The target was an EthD domain-containing protein from bacteria.

Target sequence: MIKVSVMYPNSKDVQFDTDYYQNKHLPMVTKLIGNALKGLELDLGIASRVPGESAPYVAIAHLLFDDVASFQEAFGPHAATFAADVKNYSNVQAELQISKLVIFKTKD

Starting minibinder sequence: QRLTLIQQLIIYLAIADIRGAEQAVKEMGREGNLTPSERYILEDDLEAFEKEPDDYPDIIEALREALRRS

Backbone model:
Amino acid sequence: MIKVSVMYPNSKDVQFDTDYYQNKHLPMVTKLIGNALKGLELDLGIASRVPGESAPYVAIAHLLFDDVASFQEAFGPHAATFAADVKNYSNVQAELQISKLVIFKTKD
Amino acid sequence: QRLTLIQQLIIYLAIADIRGAEQAVKEMGREGNLTPSERYILEDDLEAFEKEPDDYPDIIEALREALRRS
């Protein structure tokens, strides 16, 4: 299983519409990708390790897929649609990492 | 491990790096051997960009050229 992490850098000039991202953009992504999307996480930045500084990222989305081929086939046909929507919620360009999900554990 | 050109395009679009996406499309056009799956992806992305043709005219041109050469 792989995780596609989309990370929006924080700065004093950042304008990021979290309500749009959470309630419009990500639901559209989920709908268009369908069953190939095995998990979705949205994290909003709380803190940096440096006292008094904001979190390094204003928002991080994690999209889970079975493998890179599944990501390519499901995301690819809609990638332009998603790119065109970014101007509605962000004035910053995201950073992206594809990772192998090695450990996933939750506790009650 | 090296990403394919189609995977690079998808990643550029995922972060809204339209200039990087355009360069990947141009390179795919120069190579000229789109698989049916790659052609399908480019066709759908072109259709999406054509809904707002004034926003990103250069990637629209690059997509049309890559599809025409294949």
């Amino acid at each position: 299983m792989i995780k596609v992490s989309v990370m929006y850098p924080n700065s004093k000039d950042v304008q990021f519409d979290t309500d749009y991202y959470q309630n419009k953009h990500l639901p559209m992504v989920t709908k268009l990708i369908g069953n190939a999307l095995k998990g979705l996480e949205l994290d909003l930045g709380i803190a940096s390790r440096v006292p008094g500084e904001s979190a390094p990222y204003v928002a991080i989305a994690h999209l889970l897929f079975d493998d890179v081929a599944s990501f390519q086939e499901a995301f690819g046909p809609h990638a332009a649609t998603f790119a065109a929507d970014v101007k509605n919620y962000s004035n910053v360009q995201a950073e992206l990492q594809i990772s192998k999900l090695v450990i996933f554990k939750t506790k009650d | 491990q090296r990403l394919t050109l189609i995977q690079q395009l998808i990643i550029y679009l995922a972060i809204a790096d339209i200039r990087g996406a355009e360069q990947a499309v141009k390179e795919m056009g120069r190579e000229g051997n789109l698989t049916p799956s790659e052609r399908y992806i480019l066709e759908d992305d072109l259709e999406a960009f054509e809904k707002e043709p004034d926003d990103y005219p250069d990637i629209i041109e690059a997509l049309r050229e890559a599809l025409r050469r294949s």

Every structure and binding outcome here came from prediction, and none was measured.

The first step was I41W, in the binder's third helix. Predicted binding was greatly impaired. Ile41 had rested against the target's Gln72, Gly76 and Pro77. Tryptophan lost Pro77, as did the binder's Asp44, which suggested that the large indole fitted poorly against this helical surface. The starting sequence remained the working design.

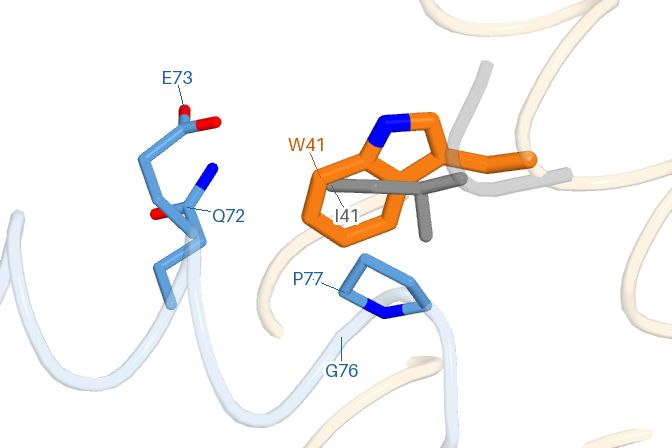
I41W with the old side chain in gray, the new one in orange, and target residues Gln72, Glu73, Gly76 and Pro77 in blue. In every panel, a dashed line is a polar contact in that particular model; only those that persist from model to model count as bonds in the text.

The computed outcome for D45L, a turn further along, was a wash, and the change was not kept. Asp45 had touched the target's Ala80 and hydrogen-bonded to the backbone of Ala79 and Ala80. Leucine lay against both alanines, so nonpolar packing may have compensated for the missing bonds.

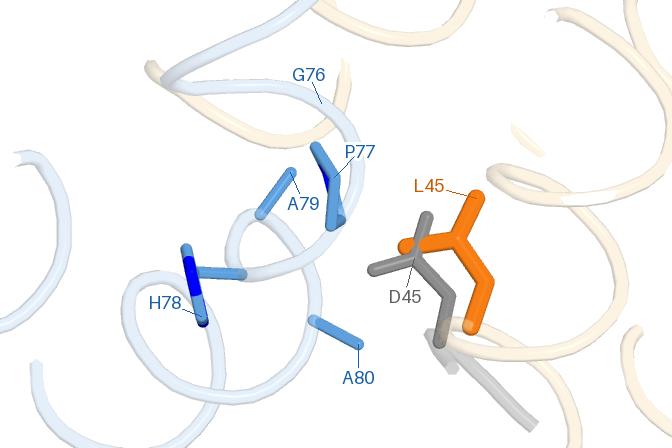
D45L beside the target stretch from Gly76 to Ala80.

For I10V, in the first helix, expected binding was far weaker than the working design's. Ile10 had nestled among the target's Phe71, Gln72, Phe75 and Gly76. Valine, one carbon smaller, no longer reached Gln72. So large a penalty for so small a trim suggested a site that needed close filling.

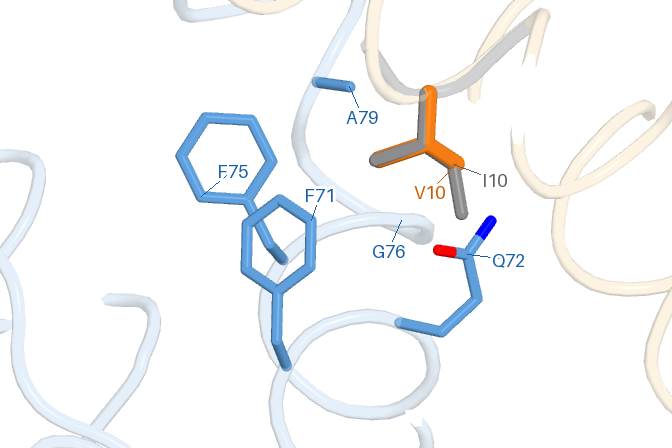
I10V with target residues Phe71, Gln72, Phe75, Gly76 and Ala79.

Modelled binding by the A14L variant trailed that of the working design. Ala14, in the first helix, had touched the target's Phe75, and leucine also reached Val6, Phe71 and Leu96. The added hydrophobic contact did not pay, perhaps because leucine crowded a space suited to a methyl group.

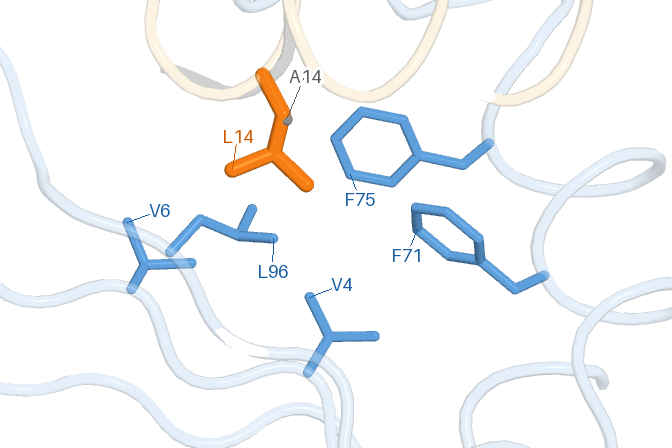
A14L with target residues Val4, Val6, Phe71, Phe75 and Leu96.

With Q23R, in the second helix, binding was predicted to persist essentially unchanged. Neither glutamine nor arginine made lasting contact with the target, so the new positive charge presumably had no partner there. The working design kept Gln23.

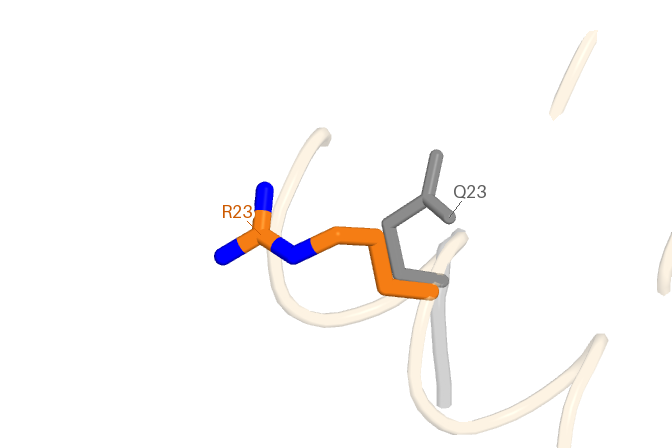
Q23R, with no target residue near enough to draw.

The F49Q variant was severely impaired in predicted binding. Phe49, in the third helix, had leaned on the target's Ala80. With glutamine, the binder could not be placed reliably, leaving no new contacts to read. The aromatic ring may have supported both the interface and the binder's own fold in a way a polar amide could not.

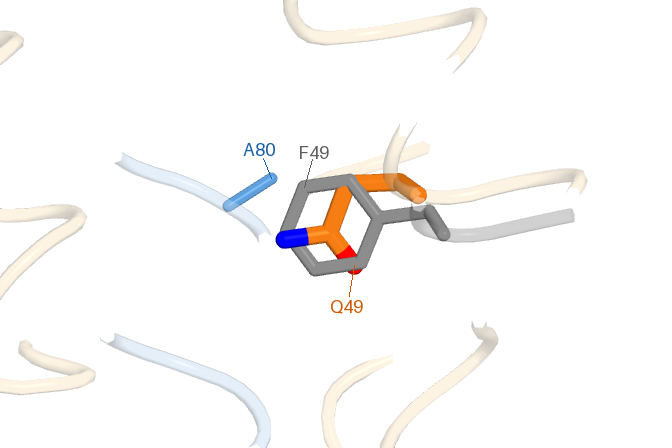
F49Q next to the target's Ala80.

Against the working design, D45Y was computed to be a draw and was set aside. Tyrosine traded aspartate's hydrogen bonds for one to the backbone of the target's Gly76, and packed against Gly76, Ala79 and Ala80. The binder's Glu52 gained a salt bridge to the target's Lys87, but its Ile41 lost hold of Gly76 and Pro77. These effects may have cancelled.

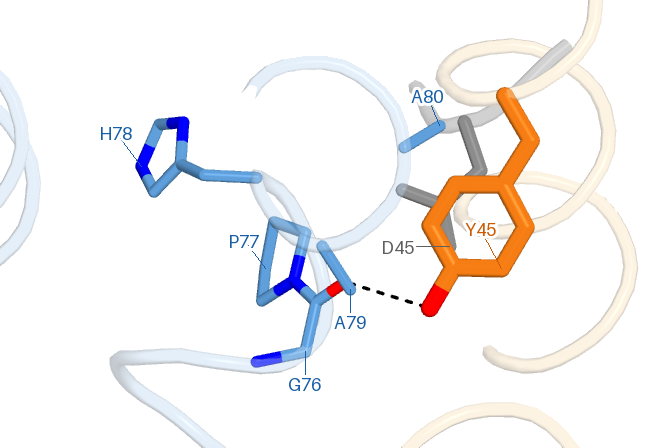
D45Y with target residues Gly76, Pro77, His78, Ala79 and Ala80.

For D44L, also in the third helix, binding was expected to be weaker than the working design's. Both side chains touched the target's Pro77. Elsewhere, despite some new contacts, the binder's Ile10 lost the target's Gln72 and Phe75, and its Ile11 lost the target's Ile98. Leucine may therefore have shifted how the first helix sat.

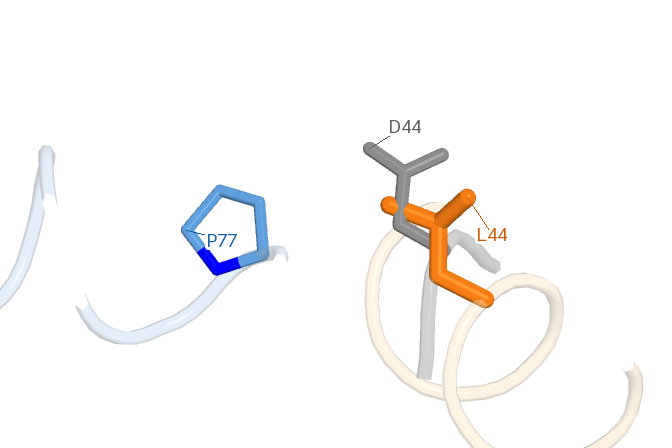
D44L beside the target's Pro77.

Predicted binding by I6L, in the first helix, fell behind that of the working design. Ile6 had only grazed the target's Gln72, whereas leucine packed against it. The binder's Asp45 lost its hydrogen bonds to the target backbone, but D45L had tolerated that loss, so the contacts gave no clear explanation.

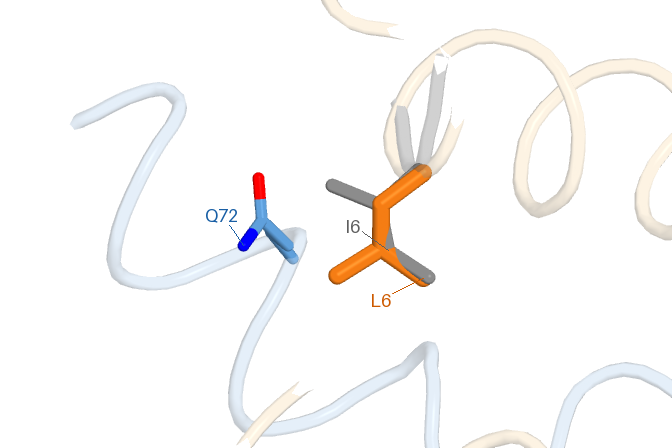
I6L beside the target's Gln72.

With A48Q, in the third helix, modelled binding stayed about the same, and alanine was retained. Glutamine preserved the contact with the target's Ala80 and added packing and a hydrogen bond to Thr81, while the binder's Leu13 lost the target's Ala83. A new hydrogen bond often earns little, since both partners must give up bonds to water.

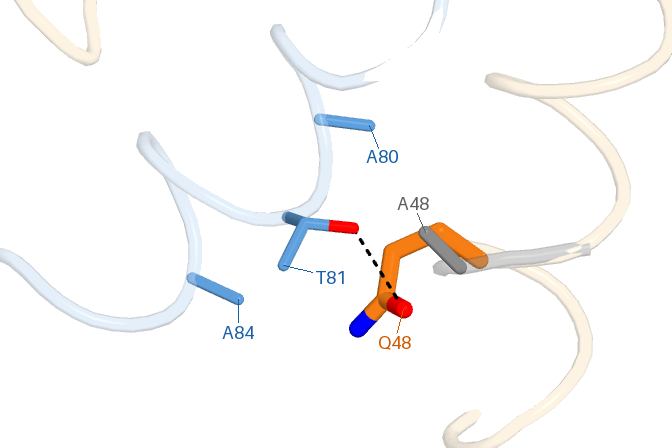
A48Q with target residues Ala80, Thr81 and Ala84.

The I10M change left predicted binding badly impaired. Methionine met the same target residues as isoleucine, namely Phe71, Gln72, Phe75 and Gly76, although the binder's Asp45 lost its hydrogen bonds to the target. Taken with I10V, this suggested that the site favored isoleucine's particular size and branched shape, which a flexible, unbranched chain could not reproduce.

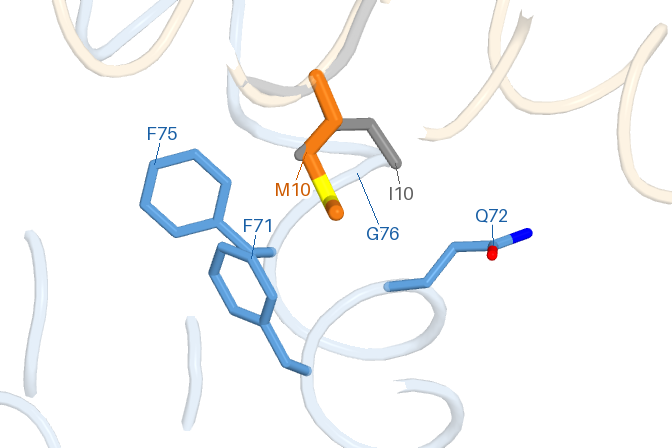
I10M among target residues Phe71, Gln72, Phe75 and Gly76.

The computed outcome for I41S, relative to the working design, was a large loss. Isoleucine had covered the target's Gln72, Gly76 and Pro77, while the small, polar serine made no persistent contact. Since tryptophan had also fared poorly, the position appeared to need a nonpolar side chain of intermediate size.

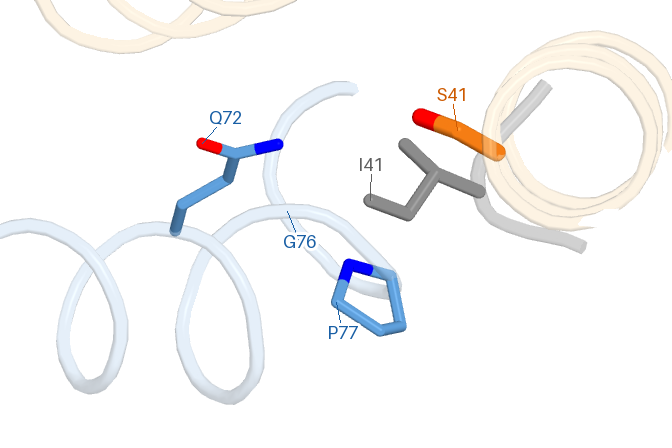
I41S with target residues Gln72, Gly76 and Pro77.

For L13F, in the first helix, expected binding was much weaker than the working design's. Leu13 had lain against the target's Ala79 and Ala83, and phenylalanine kept both and added Ala80. Alanines on a helix offer a shallow surface, and the rigid ring may have been too bulky to settle there.

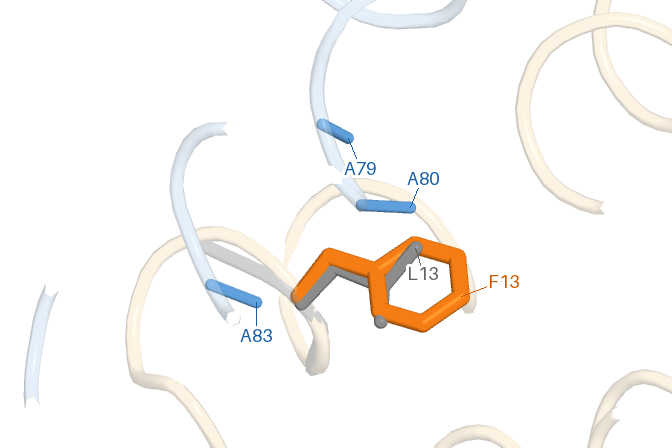
L13F with target residues Ala79, Ala80 and Ala83.

Predicted binding by the Y12N variant surpassed that of the working design. Neither tyrosine nor asparagine at this first-helix position held a stable contact with the target, so the contacts did not explain the gain. An indirect effect on the binder's own structure was possible. Y12N was carried forward into the working design.

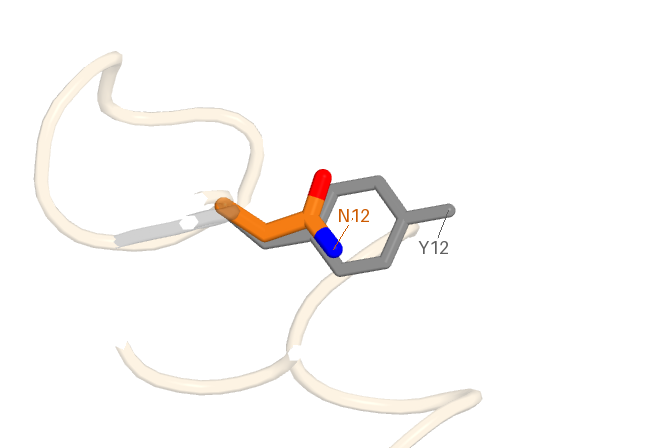
Y12N, with no target residue close enough to appear.

With I10G, binding was predicted to deteriorate sharply. Glycine removed the side chain that had fitted among the target's Phe71, Gln72, Phe75 and Gly76, and no dependable bound arrangement emerged. The empty site was a likely cause, perhaps compounded by glycine's tendency to destabilize helices.

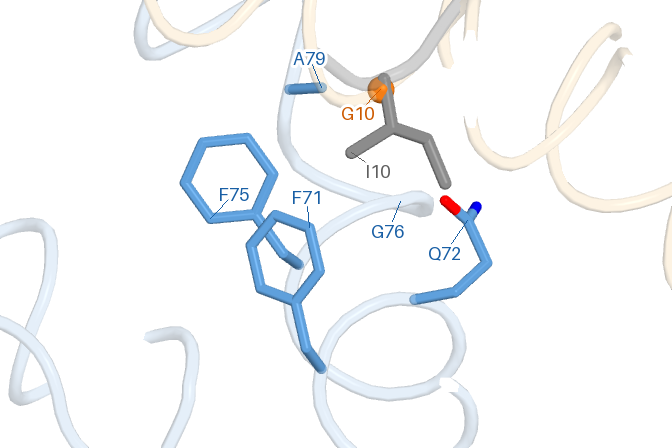
I10G with target residues Phe71, Gln72, Phe75, Gly76 and Ala79.

The L13D variant was heavily impaired in modelled binding. Leucine had covered the target's Ala79 and Ala83, but with aspartate the binder's placement became uncertain. Burying a carboxylate against methyl groups would be costly. Together with L13F, this pointed to a need for a medium-sized aliphatic side chain.

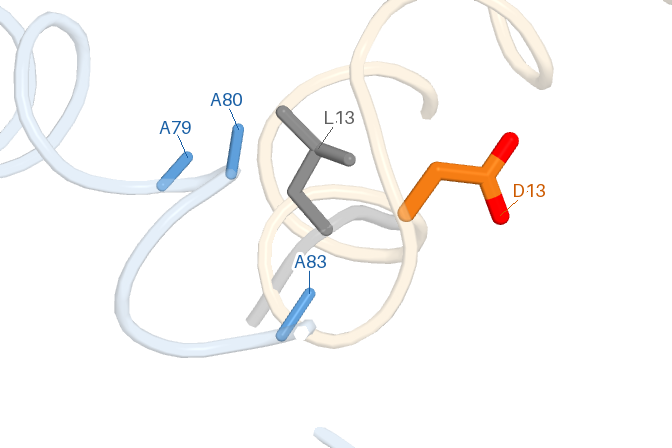
L13D beside target residues Ala79, Ala80 and Ala83.

The predicted outcome for D45N, compared with the working design, was a gain. Asparagine kept the packing and backbone hydrogen bond at the target's Ala80, and exchanged the bond to Ala79 for one to the Gly76 backbone. Unlike a carboxylate, its amide can donate a hydrogen bond as well as accept one. Among the binder's loop residues, Glu52 formed a salt bridge with the target's Lys87, and Tyr56 met the target's Ala84.

The D45Y variant had shown the Gly76 bond and the salt bridge without benefit. Asparagine's advantage may thus have lain in bridging Gly76 and Ala80 without the bulk of a ring. D45N joined Y12N in the working design.

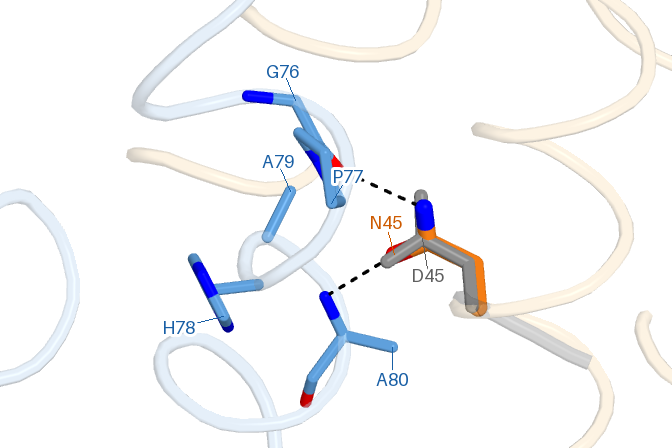
D45N alongside target residues Gly76 through Ala80.

For I15W, in the first helix, expected binding was far below the working design's. Ile15 had contacted the target's Ala94 and the strand residue Leu96. Tryptophan instead lay along Gln93, Ala94 and Glu95 and hydrogen-bonded to the Ala94 backbone, while the binder's Gln7 lost its bond to the target's Gln72. The new contacts apparently could not replace that bond and the hydrophobic fit against Leu96.

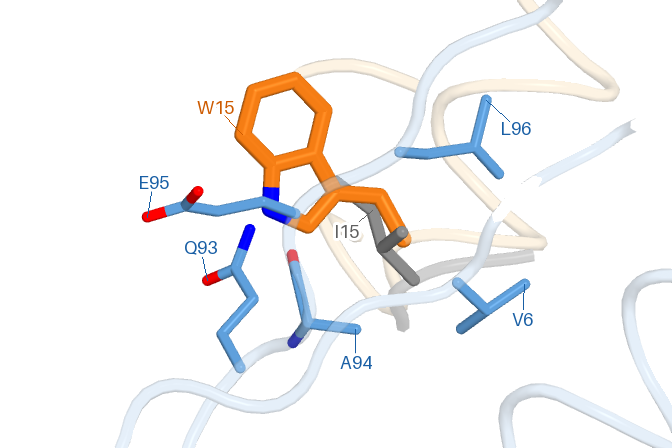
I15W with target residues Val6, Gln93, Ala94, Glu95 and Leu96.

Computed binding by the N45L variant lagged behind that of the working design. Leucine touched the target's Ala79 and Ala80 but could not make asparagine's bonds to the Gly76 and Ala80 backbone. The binder's Tyr40, Ala48 and Glu52 also lost their respective target partners, Pro77, Ala80 and Lys87. Leucine had matched aspartate earlier, but asparagine had set a higher standard and was retained.

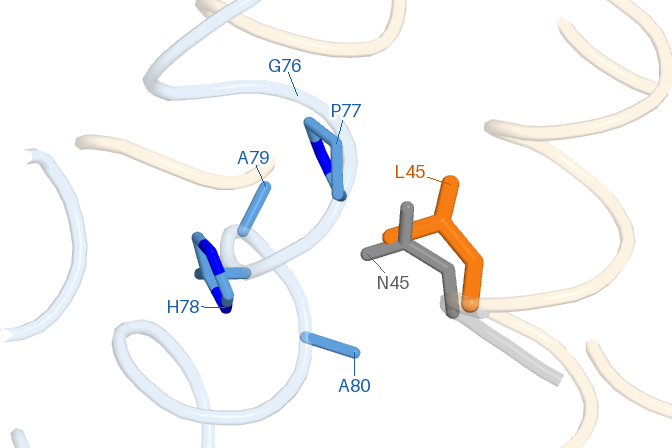
N45L with target residues Gly76, Pro77, His78, Ala79 and Ala80.

The best design overall carried Y12N and D45N, and its predicted binding was far better than that of the start.

Final sequence: QRLTLIQQLIINLAIADIRGAEQAVKEMGREGNLTPSERYILEDNLEAFEKEPDDYPDIIEALREALRRS

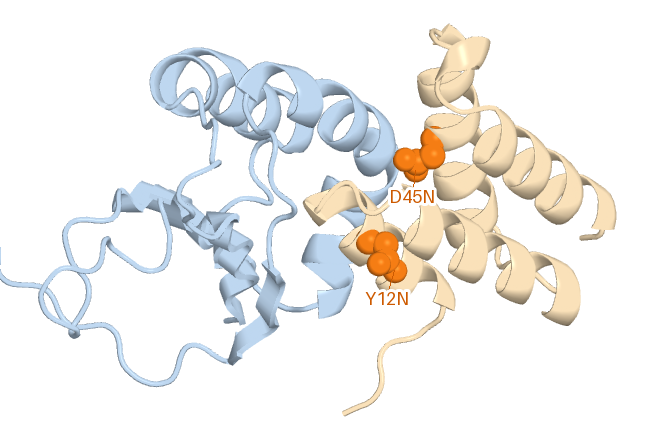
The whole final complex, with the target in pale blue, the binder in pale orange and the changed binder side chains, Asn12 and Asn45, as orange spheres.

The predictions favored a binder that laid closely fitted nonpolar side chains from its first and third helices against the target's helical surface, from Phe71 to Ala83, and against the target's Leu96. On the binder, that meant isoleucine at positions 10, 15 and 41, leucine at 13, a small alanine at 14 and phenylalanine at 49. Among polar residues, they favored asparagine at 45, where an amide could bond to the target backbone, aspartate over leucine at 44 and, for reasons the contacts did not reveal, asparagine over tyrosine at 12.

The changes to avoid, by these predictions, were extra bulk at binder positions 13, 14, 15 and 41, polar or charged replacements at 13, 41 and 49, and reshaping the isoleucines at 6 and 10. On this target, the fit of a side chain appeared to matter more than how many residues it touched.